The target is a bacterial BrnT family toxin: MDFEWDEAKNEANRLKHGIDFADAVAIFQGPVVTWHDMRMSYGELREISIGAMANAVIVTLVHTDRSGRRRIISARRASRRERIVYETAL

The starting binder is a nanobody, numbered sequentially along its chain: QVQLQESGGGLVQPGGSLRLSCAASGLFFEFQMNGWFRQAPGKEREFVAMISPLGGSTDYADSVKGRFTISRDNGKNTVYLQMDSLKPEDTAVYYCAASEIVRVTGGGPSRGISWGQGTQVTVSS

A model of the two together, with the target as the first chain:
């Protein structure tokens, strides 16, 4: 799977959430749970995934498919409720 | 696939209220992301409201904030849209939507959104 992102968004995400997109994409090396994000218009198929990074931090990642490449939009630590969903659905 | 069936649409005067219901099938109802969309004649389907898995957060289109409320009853596998202070511009076919949780390794695609058949809401004097 090939990943891409806007580096300015990655920098903003790192400052805001302490997570670099390059580290966040590691969640796809293990089990993830995923939904389609309904807050977006029909023109963009955004997905929300929860998974564990290499350092075991549970992350919520928003991403979309762009012509076979996975575009990362945002990454943050999973909330308590999101962690419950992840742990229960696994 | 989740099966969704809307009900509760109808004709109402401006300023009135309606409550839409969406019966959902399938396992893990409480872990679905659920939402409502609408489509007016000649327009694209637009987002109205969503409720996160476990009901922890909601979000709304700006055009309905303060007037519409999404909720769900996990015991009845039902999602609701309470619509108050209705306006003629709210006239549309309203669709219930669901995104099932998908467990994958390697980042496979989601299953997409499941849609109901729609229920007509008409706001007219």
């Amino acid at each position: 799977m090939d990943f891409e992102w806007d580096e300015a968004k990655n920098e903003a995400n790192r400052l805001k959430h302490g997570i670099d997109f390059a580290d966040a994409v590691a969640i796809f090396q293990g089990p993830v749970v995923t939904w389609h994000d309904m807050r977006m218009s029909y023109g963009e198929l955004r997905e929300i995934s929860i998974g564990a990074m290499a350092n075991a931090v549970i992350v919520t990642l928003v991403h979309t498919d762009r012509s076979g490449r996975r575009r990362i939009i945002s990454a943050r630590r999973a909330s308590r409720r999101e962690r419950i969903v992840y742990e229960t659905a696994l | 696939q989740v099966q969704l069936q809307e009900s509760g649409g109808g004709l109402v005067q401006p300023g009135g209220s309606l409550r839409l219901s969406c019966a959902a099938s399938g396992l893990f109802f409480e872990f679905q992301m659920n939402g409502w969309f609408r489509q007016a004649p000649g327009k694209e389907r637009e987002f109205v409201a969503m409720i996160s898995p476990l009901g922890g957060s909601t979000d709304y289109a700006d055009s309905v904030k303060g007037r519409f409320t999404i909720s769900r009853d996990n015991g009845k596998n039902t999602v609701y849209l309470q619509m108050d202070s209705l306006k003629p511009e709210d006239t549309a076919v309203y669709y219930c939507a669901a995104s099932e949780i998908v467990r994958v390794t390697g980042g496979g695609p989601s299953r997409g959104i499941s849609w109901g058949q729609g229920t007509q809401v008409t706001v007219s004097s």

All structures and outcomes here come from comparing computed predictions, and none was measured.

When the swap of binder arginine 103 to valine is introduced, the predicted complex with the target is about as tight as before. In the CDR3 loop, Arg103 lies against target Ala89 and Leu90, whereas the shorter valine meets target Val33. One nonpolar contact may simply make up for another. The starting sequence remains the working design, the best so far and the parent of the next mutant.

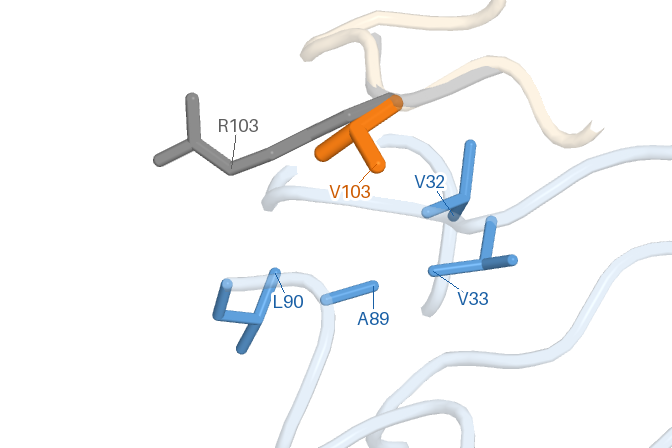
Arginine 103 to valine, with the old side chain gray, the new one orange, and target Val33, Ala89 and Leu90 blue. Throughout, dashed lines are the polar contacts of just the one model drawn; a bond that most other predictions lack is treated as absent in the text.

In silico, the affinity of the valine 104 to serine mutant improves greatly over the working design. This CDR3 position keeps its backbone hydrogen bond with target Val32, while the backbone of binder Gly107 gains one to target Arg70. A small, unbranched side chain may let the loop settle more favorably. Ser104 is carried forward.

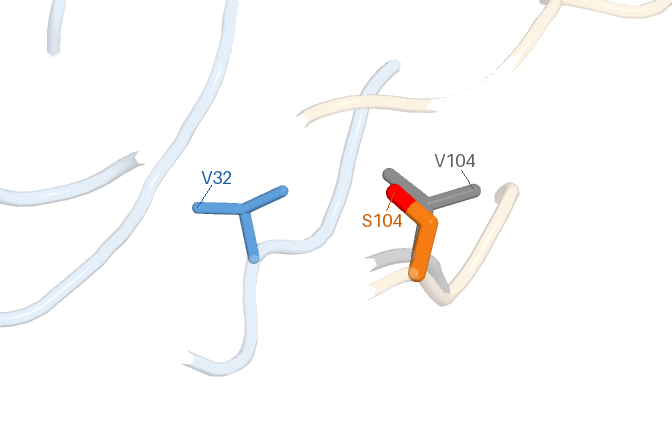
Valine 104 to serine, beside target Val32.

With leucine 54 to glycine, glycine 56 to isoleucine, arginine 103 to leucine and serine 110 to asparagine, the binder is predicted to bind far less tightly. In the working design, Leu54 in CDR2 covers target Ile84 and Val85, Arg103 hydrogen-bonds to the backbone of target Ala89, and Ser110 bonds to target His36 and Glu47. The mutant cannot be placed reliably on the target, so its contacts are unknown, and it is dropped.

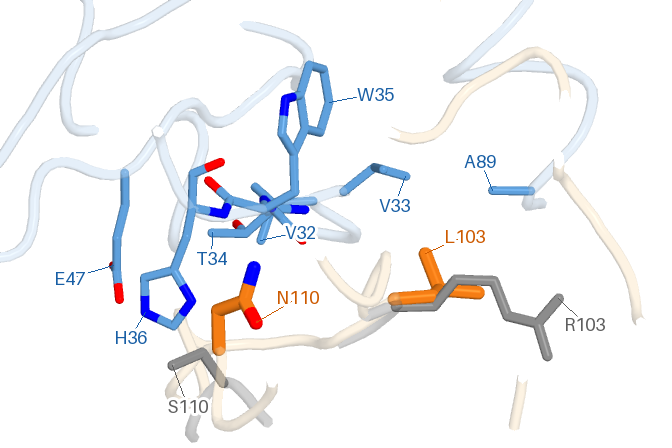
Serine 110 to asparagine and arginine 103 to leucine, with target His36, Glu47 and Ala89.

Carrying glycine 55 to leucine, threonine 105 to valine, glycine 107 to proline and serine 110 to alanine, the binder forms a modelled interaction stronger than that of the working design. Pro107 trades the bond to target Arg70 for packing against target Met1, Phe28 and Arg70. The backbone of Leu55 bonds to target Arg81, Val105 stays on target Gly30, and Ala110 gives up serine's hydrogen bonds. Proline may add nonpolar surface and stiffen CDR3, though no swap can be credited alone. All four are kept.

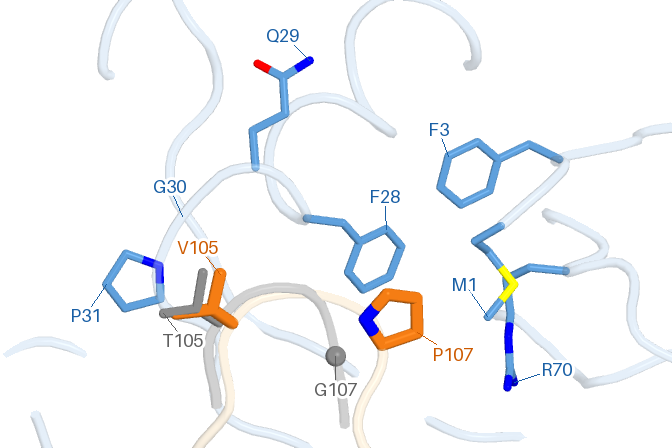
Glycine 107 to proline and threonine 105 to valine, with target Met1, Phe28, Gly30 and Arg70.

With phenylalanine 31 to valine, serine 104 to asparagine, valine 105 to alanine and arginine 111 to histidine, the binder's predicted hold loosens sharply. Phe31 in CDR1 spans Val85, Thr88 and Ala89 on a target helix, but valine reaches only Val85. Ala105 leaves target Gly30, and binder Gly106 loses its backbone bond with target Phe28. Thinner contact in both loops is a plausible cause, and the working design stands.

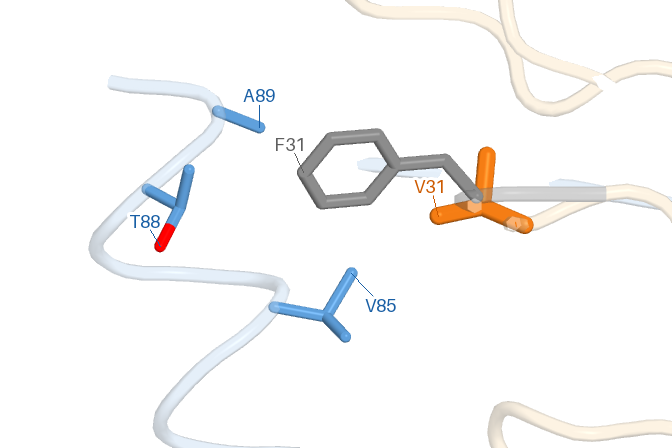
Phenylalanine 31 to valine, with target Val85, Thr88 and Ala89.

With glycine 35 to tyrosine, leucine 55 to aspartate and serine 104 to arginine, the modelled complex seems much more loosely bound. The new Tyr35 in CDR1 bonds to the backbone of target His36 and Met38 and leans on Met38, but binder Met33, Phe47 and Met50 all lose that methionine. Asp55 also lets go of target Arg81. The ring may crowd an existing hydrophobic pocket, so new hydrogen bonds need not mean a net gain. Nothing is kept.

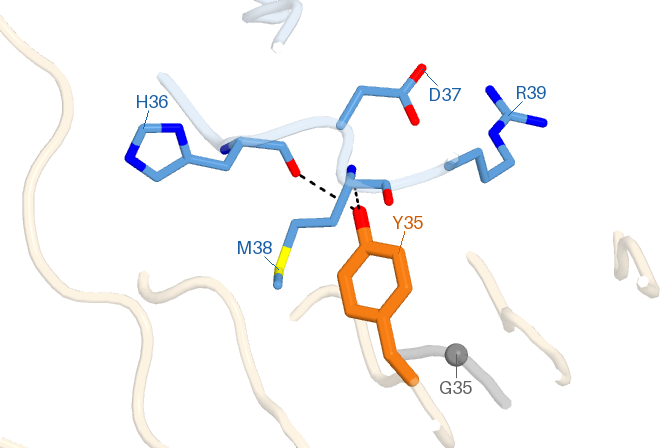
Glycine 35 to tyrosine, with target His36 and Met38.

When phenylalanine 31 to leucine, leucine 54 to isoleucine and glutamate 100 to aspartate are introduced, the predicted complex is far weaker. Leu31 keeps the backbone bond to target Trp35 but loses the helix, although Ile54 adds target Thr88. Binder position 100 stays at the fringe of the interface. The lost helix packing may contribute in this combination, which is set aside.

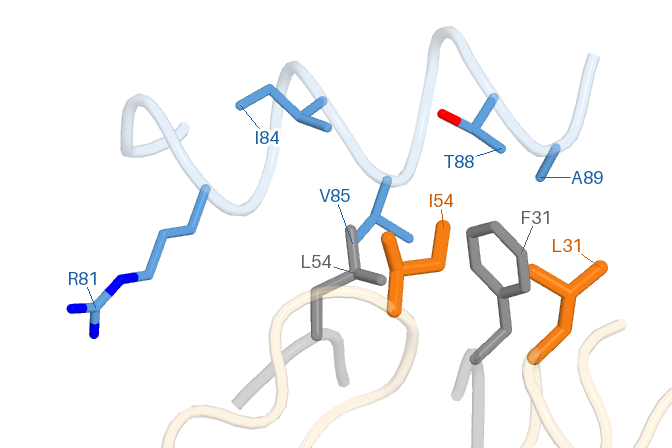
Phenylalanine 31 to leucine and leucine 54 to isoleucine, with target Val85, Thr88 and Ala89.

In silico, the mutant with leucine 54 to phenylalanine, leucine 55 to glycine, arginine 103 to tyrosine and glycine 106 to asparagine declines steeply in affinity. Tyr103 rests on target Pro31 and Leu90 but lacks arginine's bond to target Ala89. Asn106 loses the backbone pairing with target Phe28, and Gly55 the bond to target Arg81, while Phe54 stays on target Val85. The pairing at 106 may need a backbone shape that glycine adopts easily. These swaps are discarded.

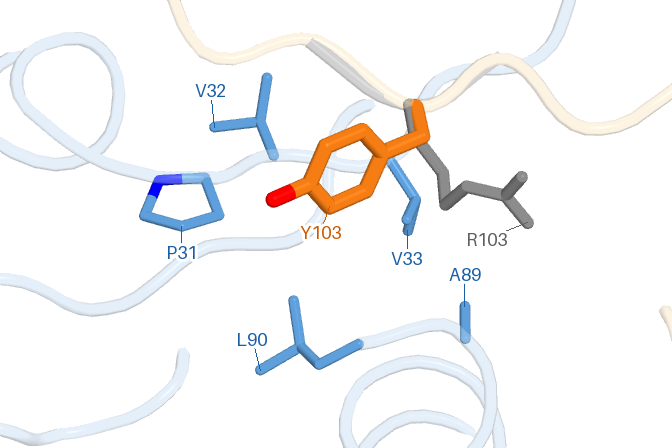
Arginine 103 to tyrosine, with target Pro31, Ala89 and Leu90.

With asparagine 34 to methionine, glycine 108 to lysine and glycine 112 to proline, the binder is predicted to bind more tightly. The new residues only graze the target, and the backbone bonds from binder positions 112 and 55 to target His36 and Arg81 disappear. The gains lie nearby: Val105 reaches target Pro31, Gly106 pairs with the backbone of target Gly30, and Ala110 meets target Trp35. Replacing two flexible glycines may reshape CDR3 to fit better, though no swap is isolated. All three join the working design.

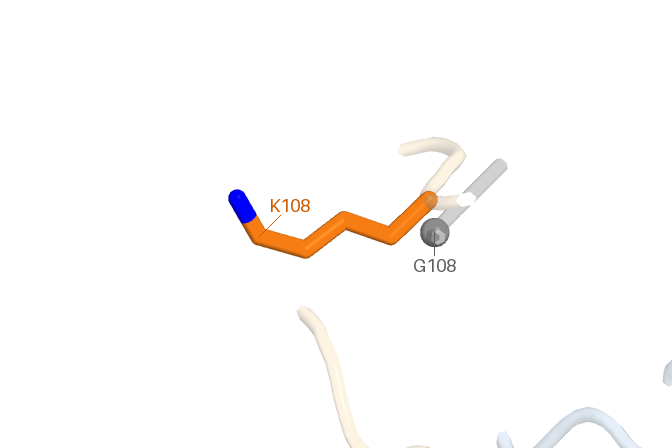
Glycine 108 to lysine, with no target residue near enough to be drawn.

Carrying proline 53 to glycine, serine 99 to aspartate and lysine 108 to methionine, the binder forms a much weaker computed interaction. Gly53 in CDR2 gives up proline's contact with target Trp35 and Val85. Asp99 adds a hydrogen bond to target His36, yet binder Phe31 loses its bond to target Trp35, and binder Met33 and Phe47 leave target Met38. Removing a rigid ring and placing a charge by this nonpolar patch could both be costly. The mutant is not retained.

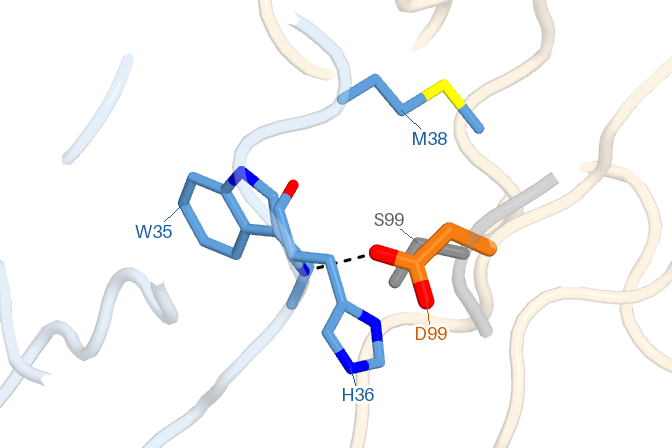
Serine 99 to aspartate, with target Trp35, His36 and Met38.

With leucine 54 to tyrosine, serine 99 to phenylalanine and valine 102 to leucine, the expected hold on the target loosens greatly. Tyr54 loses leucine's seat on target Ile84, Val85 and Thr88, and binder Phe31 also leaves that helix. Phe99 has no hydroxyl to bond with the backbone of target His36, while Leu102 preserves the backbone pairing with target Thr34. The two rings may be too bulky for these sites, and the working design is unchanged.

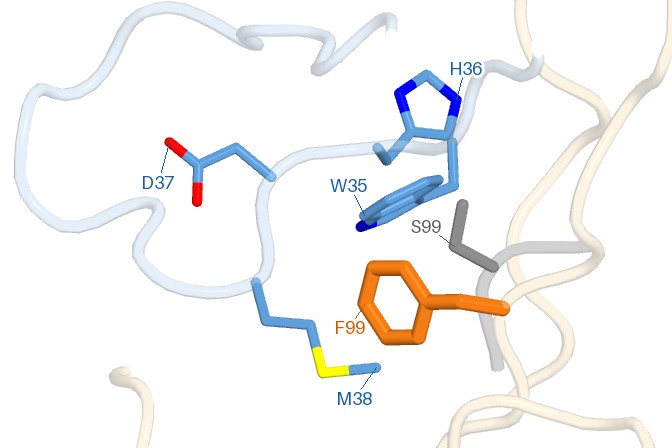
Serine 99 to phenylalanine, with target Trp35, His36 and Met38.

With phenylalanine 31 to leucine, methionine 33 to isoleucine, leucine 55 to glycine and valine 105 to isoleucine, the modelled complex seems about as tightly bound. Leu31, Ile33 and Ile105 reproduce their predecessors' contacts, and Leu55 had little contact to lose, though Gly106 drops its bond with target Phe28. Notice that Leu31 reaches target Thr88 and Ala89 here, unlike in its earlier appearance, so its fit apparently depends on the surrounding sequence. The swaps are not adopted.

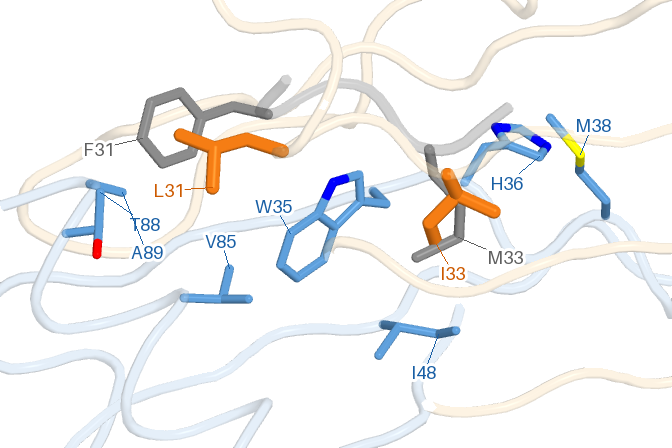
Phenylalanine 31 to leucine and methionine 33 to isoleucine, with target Trp35, Met38, Thr88 and Ala89.

When glutamine 32 to glutamate, methionine 34 to phenylalanine, leucine 54 to methionine and serine 104 to threonine are introduced, the predicted complex is weaker. Binder positions 32 and 34 remain marginal. Met54 holds target Val85 but loses Ile84 and Thr88, and binder Gly106 loses its bond with target Gly30. Reduced helix coverage or the return of a branched side chain at 104 could be responsible. None is carried forward.

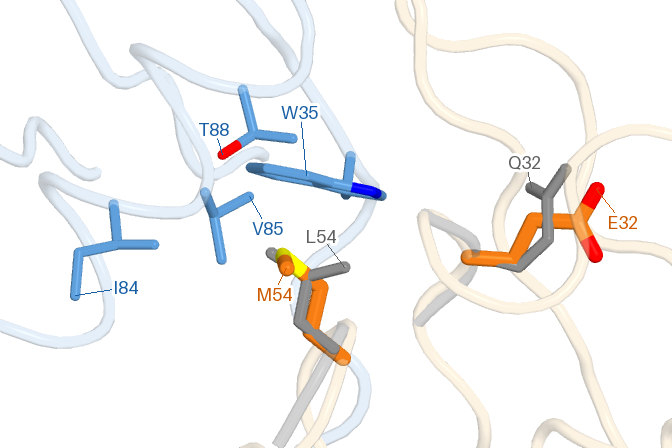
Leucine 54 to methionine and glutamine 32 to glutamate, with target Trp35, Ile84, Val85 and Thr88.

In silico, the mutant with phenylalanine 31 to isoleucine, proline 53 to valine, arginine 103 to tryptophan and isoleucine 113 to tyrosine falls far below the working design in affinity. Trp103 adds target Pro31 and Val33, and Tyr113 adds target Met38. However, Ile31 and Val53 make no lasting contact, and the binder's framework residues Phe37 and Phe47 lose target Met38. The added aromatic surface apparently cannot repay those losses, so the mutant is dropped.

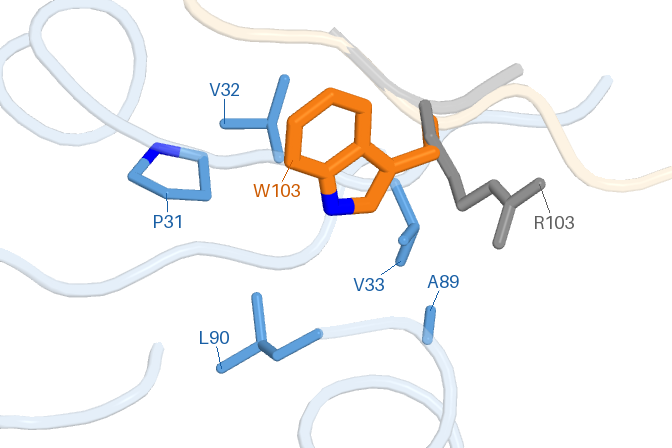
Arginine 103 to tryptophan, with target Pro31, Val33 and Ala89.

With serine 57 to aspartate, the binder is predicted to bind about as tightly as before. Ser57 in CDR2 only brushes target Arg81, whereas aspartate forms a salt bridge with it; meanwhile binder Met33 loses target Met38. Charge pairs at an interface rim often gain little because both partners must shed water, which may apply here. Serine stays.

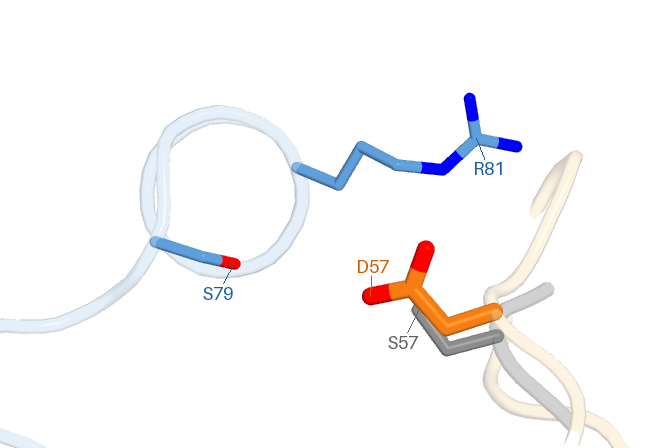
Serine 57 to aspartate, with target Ser79 and Arg81.

Carrying methionine 50 to serine, isoleucine 101 to tyrosine and lysine 108 to arginine, the binder forms a far weaker modelled interaction. Met50 lies against target Met38 and Arg39, a surface that serine hardly reaches. Tyr101 keeps target Trp35 but exchanges target Val33 for Ala89, which binder Phe31 loses. The mutant may both open the methionine pocket and crowd CDR1, and it is discarded.

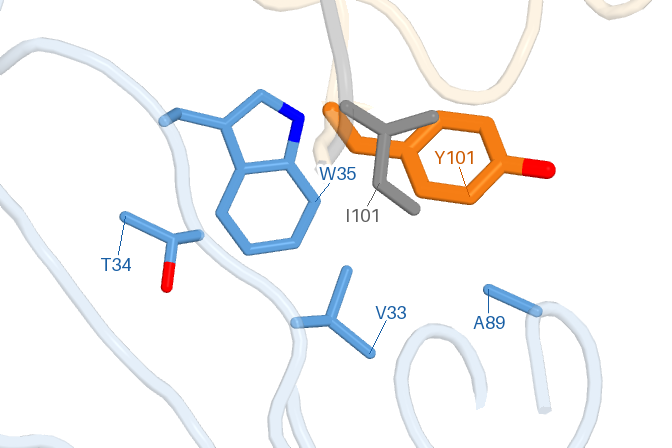
Isoleucine 101 to tyrosine, with target Val33, Trp35 and Ala89.

With arginine 103 to asparagine, lysine 108 to arginine and proline 112 to alanine, the predicted hold loosens markedly. No trustworthy bound arrangement emerges, so contacts cannot explain the result. Asparagine may be too short to make arginine's bond to target Ala89, and alanine may relax the loop, but both are conjectures. The working design stands.

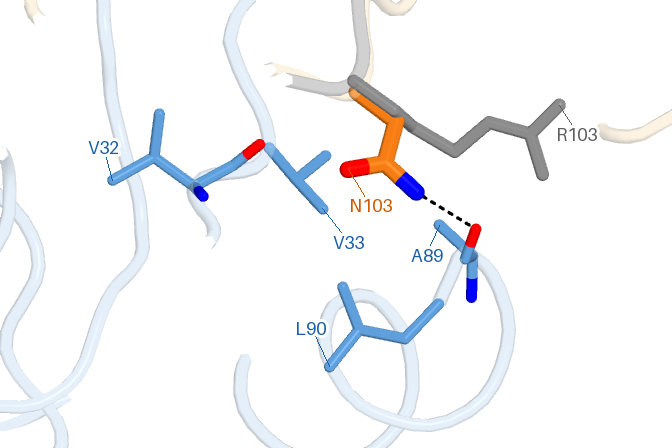
Arginine 103 to asparagine, with target Val33, Ala89 and Leu90.

With serine 57 to glycine, the computed complex seems about as tightly bound. Only a glancing contact with target Arg81 is lost. Together with the aspartate result, this suggests a tolerant position, and serine is again retained.

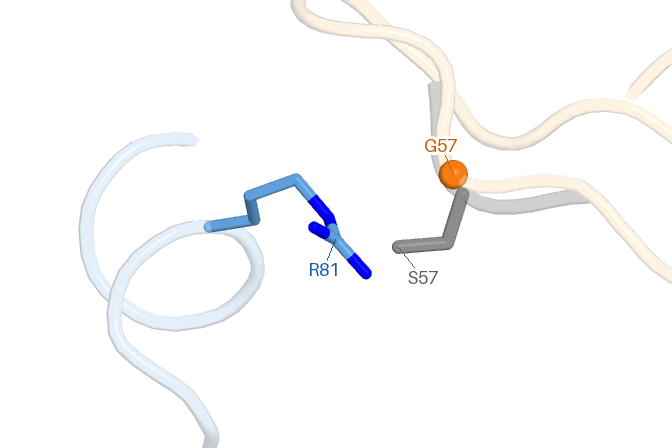
Serine 57 to glycine, beside target Arg81.

When serine 104 to methionine is introduced, the predicted complex is far weaker. The backbone bond with target Val32 survives, but Val105 loses target Pro31 and Gly106 its bond with target Gly30, even as Pro107 gains contacts with target Phe3 and Arg70. The longer side chain probably shifts the loop, consistent with serine's earlier advantage over valine. Ser104 stays.

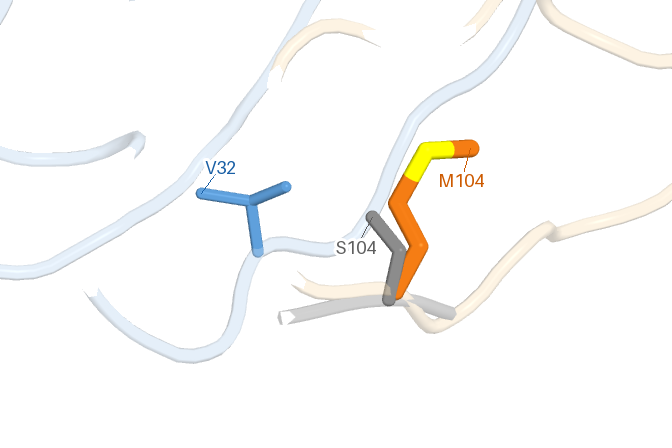
Serine 104 to methionine, beside target Val32.

The best design overall carries Met34, Leu55, Ser104, Val105, Pro107, Lys108, Ala110 and Pro112. Its interface is modelled with confidence, and it is predicted to bind far better than the starting nanobody.

Its sequence is: QVQLQESGGGLVQPGGSLRLSCAASGLFFEFQMMGWFRQAPGKEREFVAMISPLLGSTDYADSVKGRFTISRDNGKNTVYLQMDSLKPEDTAVYYCAASEIVRSVGPKPARPISWGQGTQVTVSS

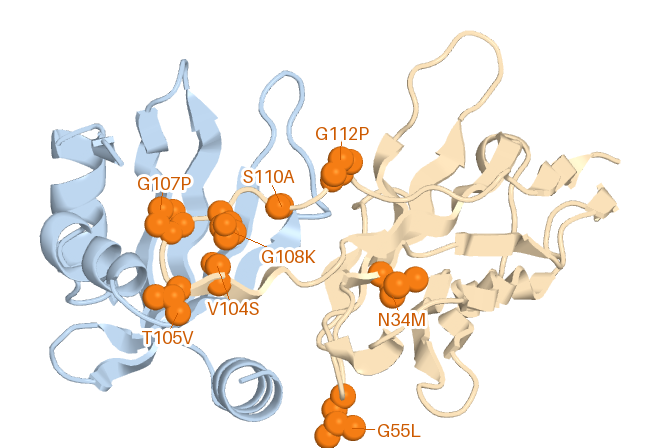
The whole final complex, with the target pale blue, the binder pale orange and the side chains that differ from the start as orange spheres.

The predictions favor a CDR3 that runs backbone to backbone along the target, with binder Val102, Ser104 and Gly106 pairing with target Thr34, Val32, and Phe28 and Gly30, respectively. The clearest preference is for a small serine at 104: valine and methionine are each much poorer, and asparagine, arginine and threonine appear only in weaker combinations. Evidence from grouped swaps also favors glycine at 106, a nonpolar residue at 105, and prolines at 107 and 112.

They also favor a hydrophobic surround for target Trp35 and Met38, supplied by binder Met33, Phe37, Phe47, Met50, Pro53 and Ile101, with room left at binder Gly35 and a small hydrogen-bonding serine at 99. The target helix from Ile84 to Ala89 is best served by binder Leu54 and Phe31, with leucine tolerated at 31 in one setting. Binder Asp59 pairs with target Arg39, though its contribution is untested, while binder position 57 accepts serine, aspartate or glycine.

The changes to avoid, according to these predictions, are a larger side chain at binder position 104 and, less certainly because they come in groups, aromatic bulk at 35, 54, 99 or 101, trimming Met50, or replacing Pro53. A new contact seldom helps when it comes at the expense of the existing hydrophobic packing or backbone pairing.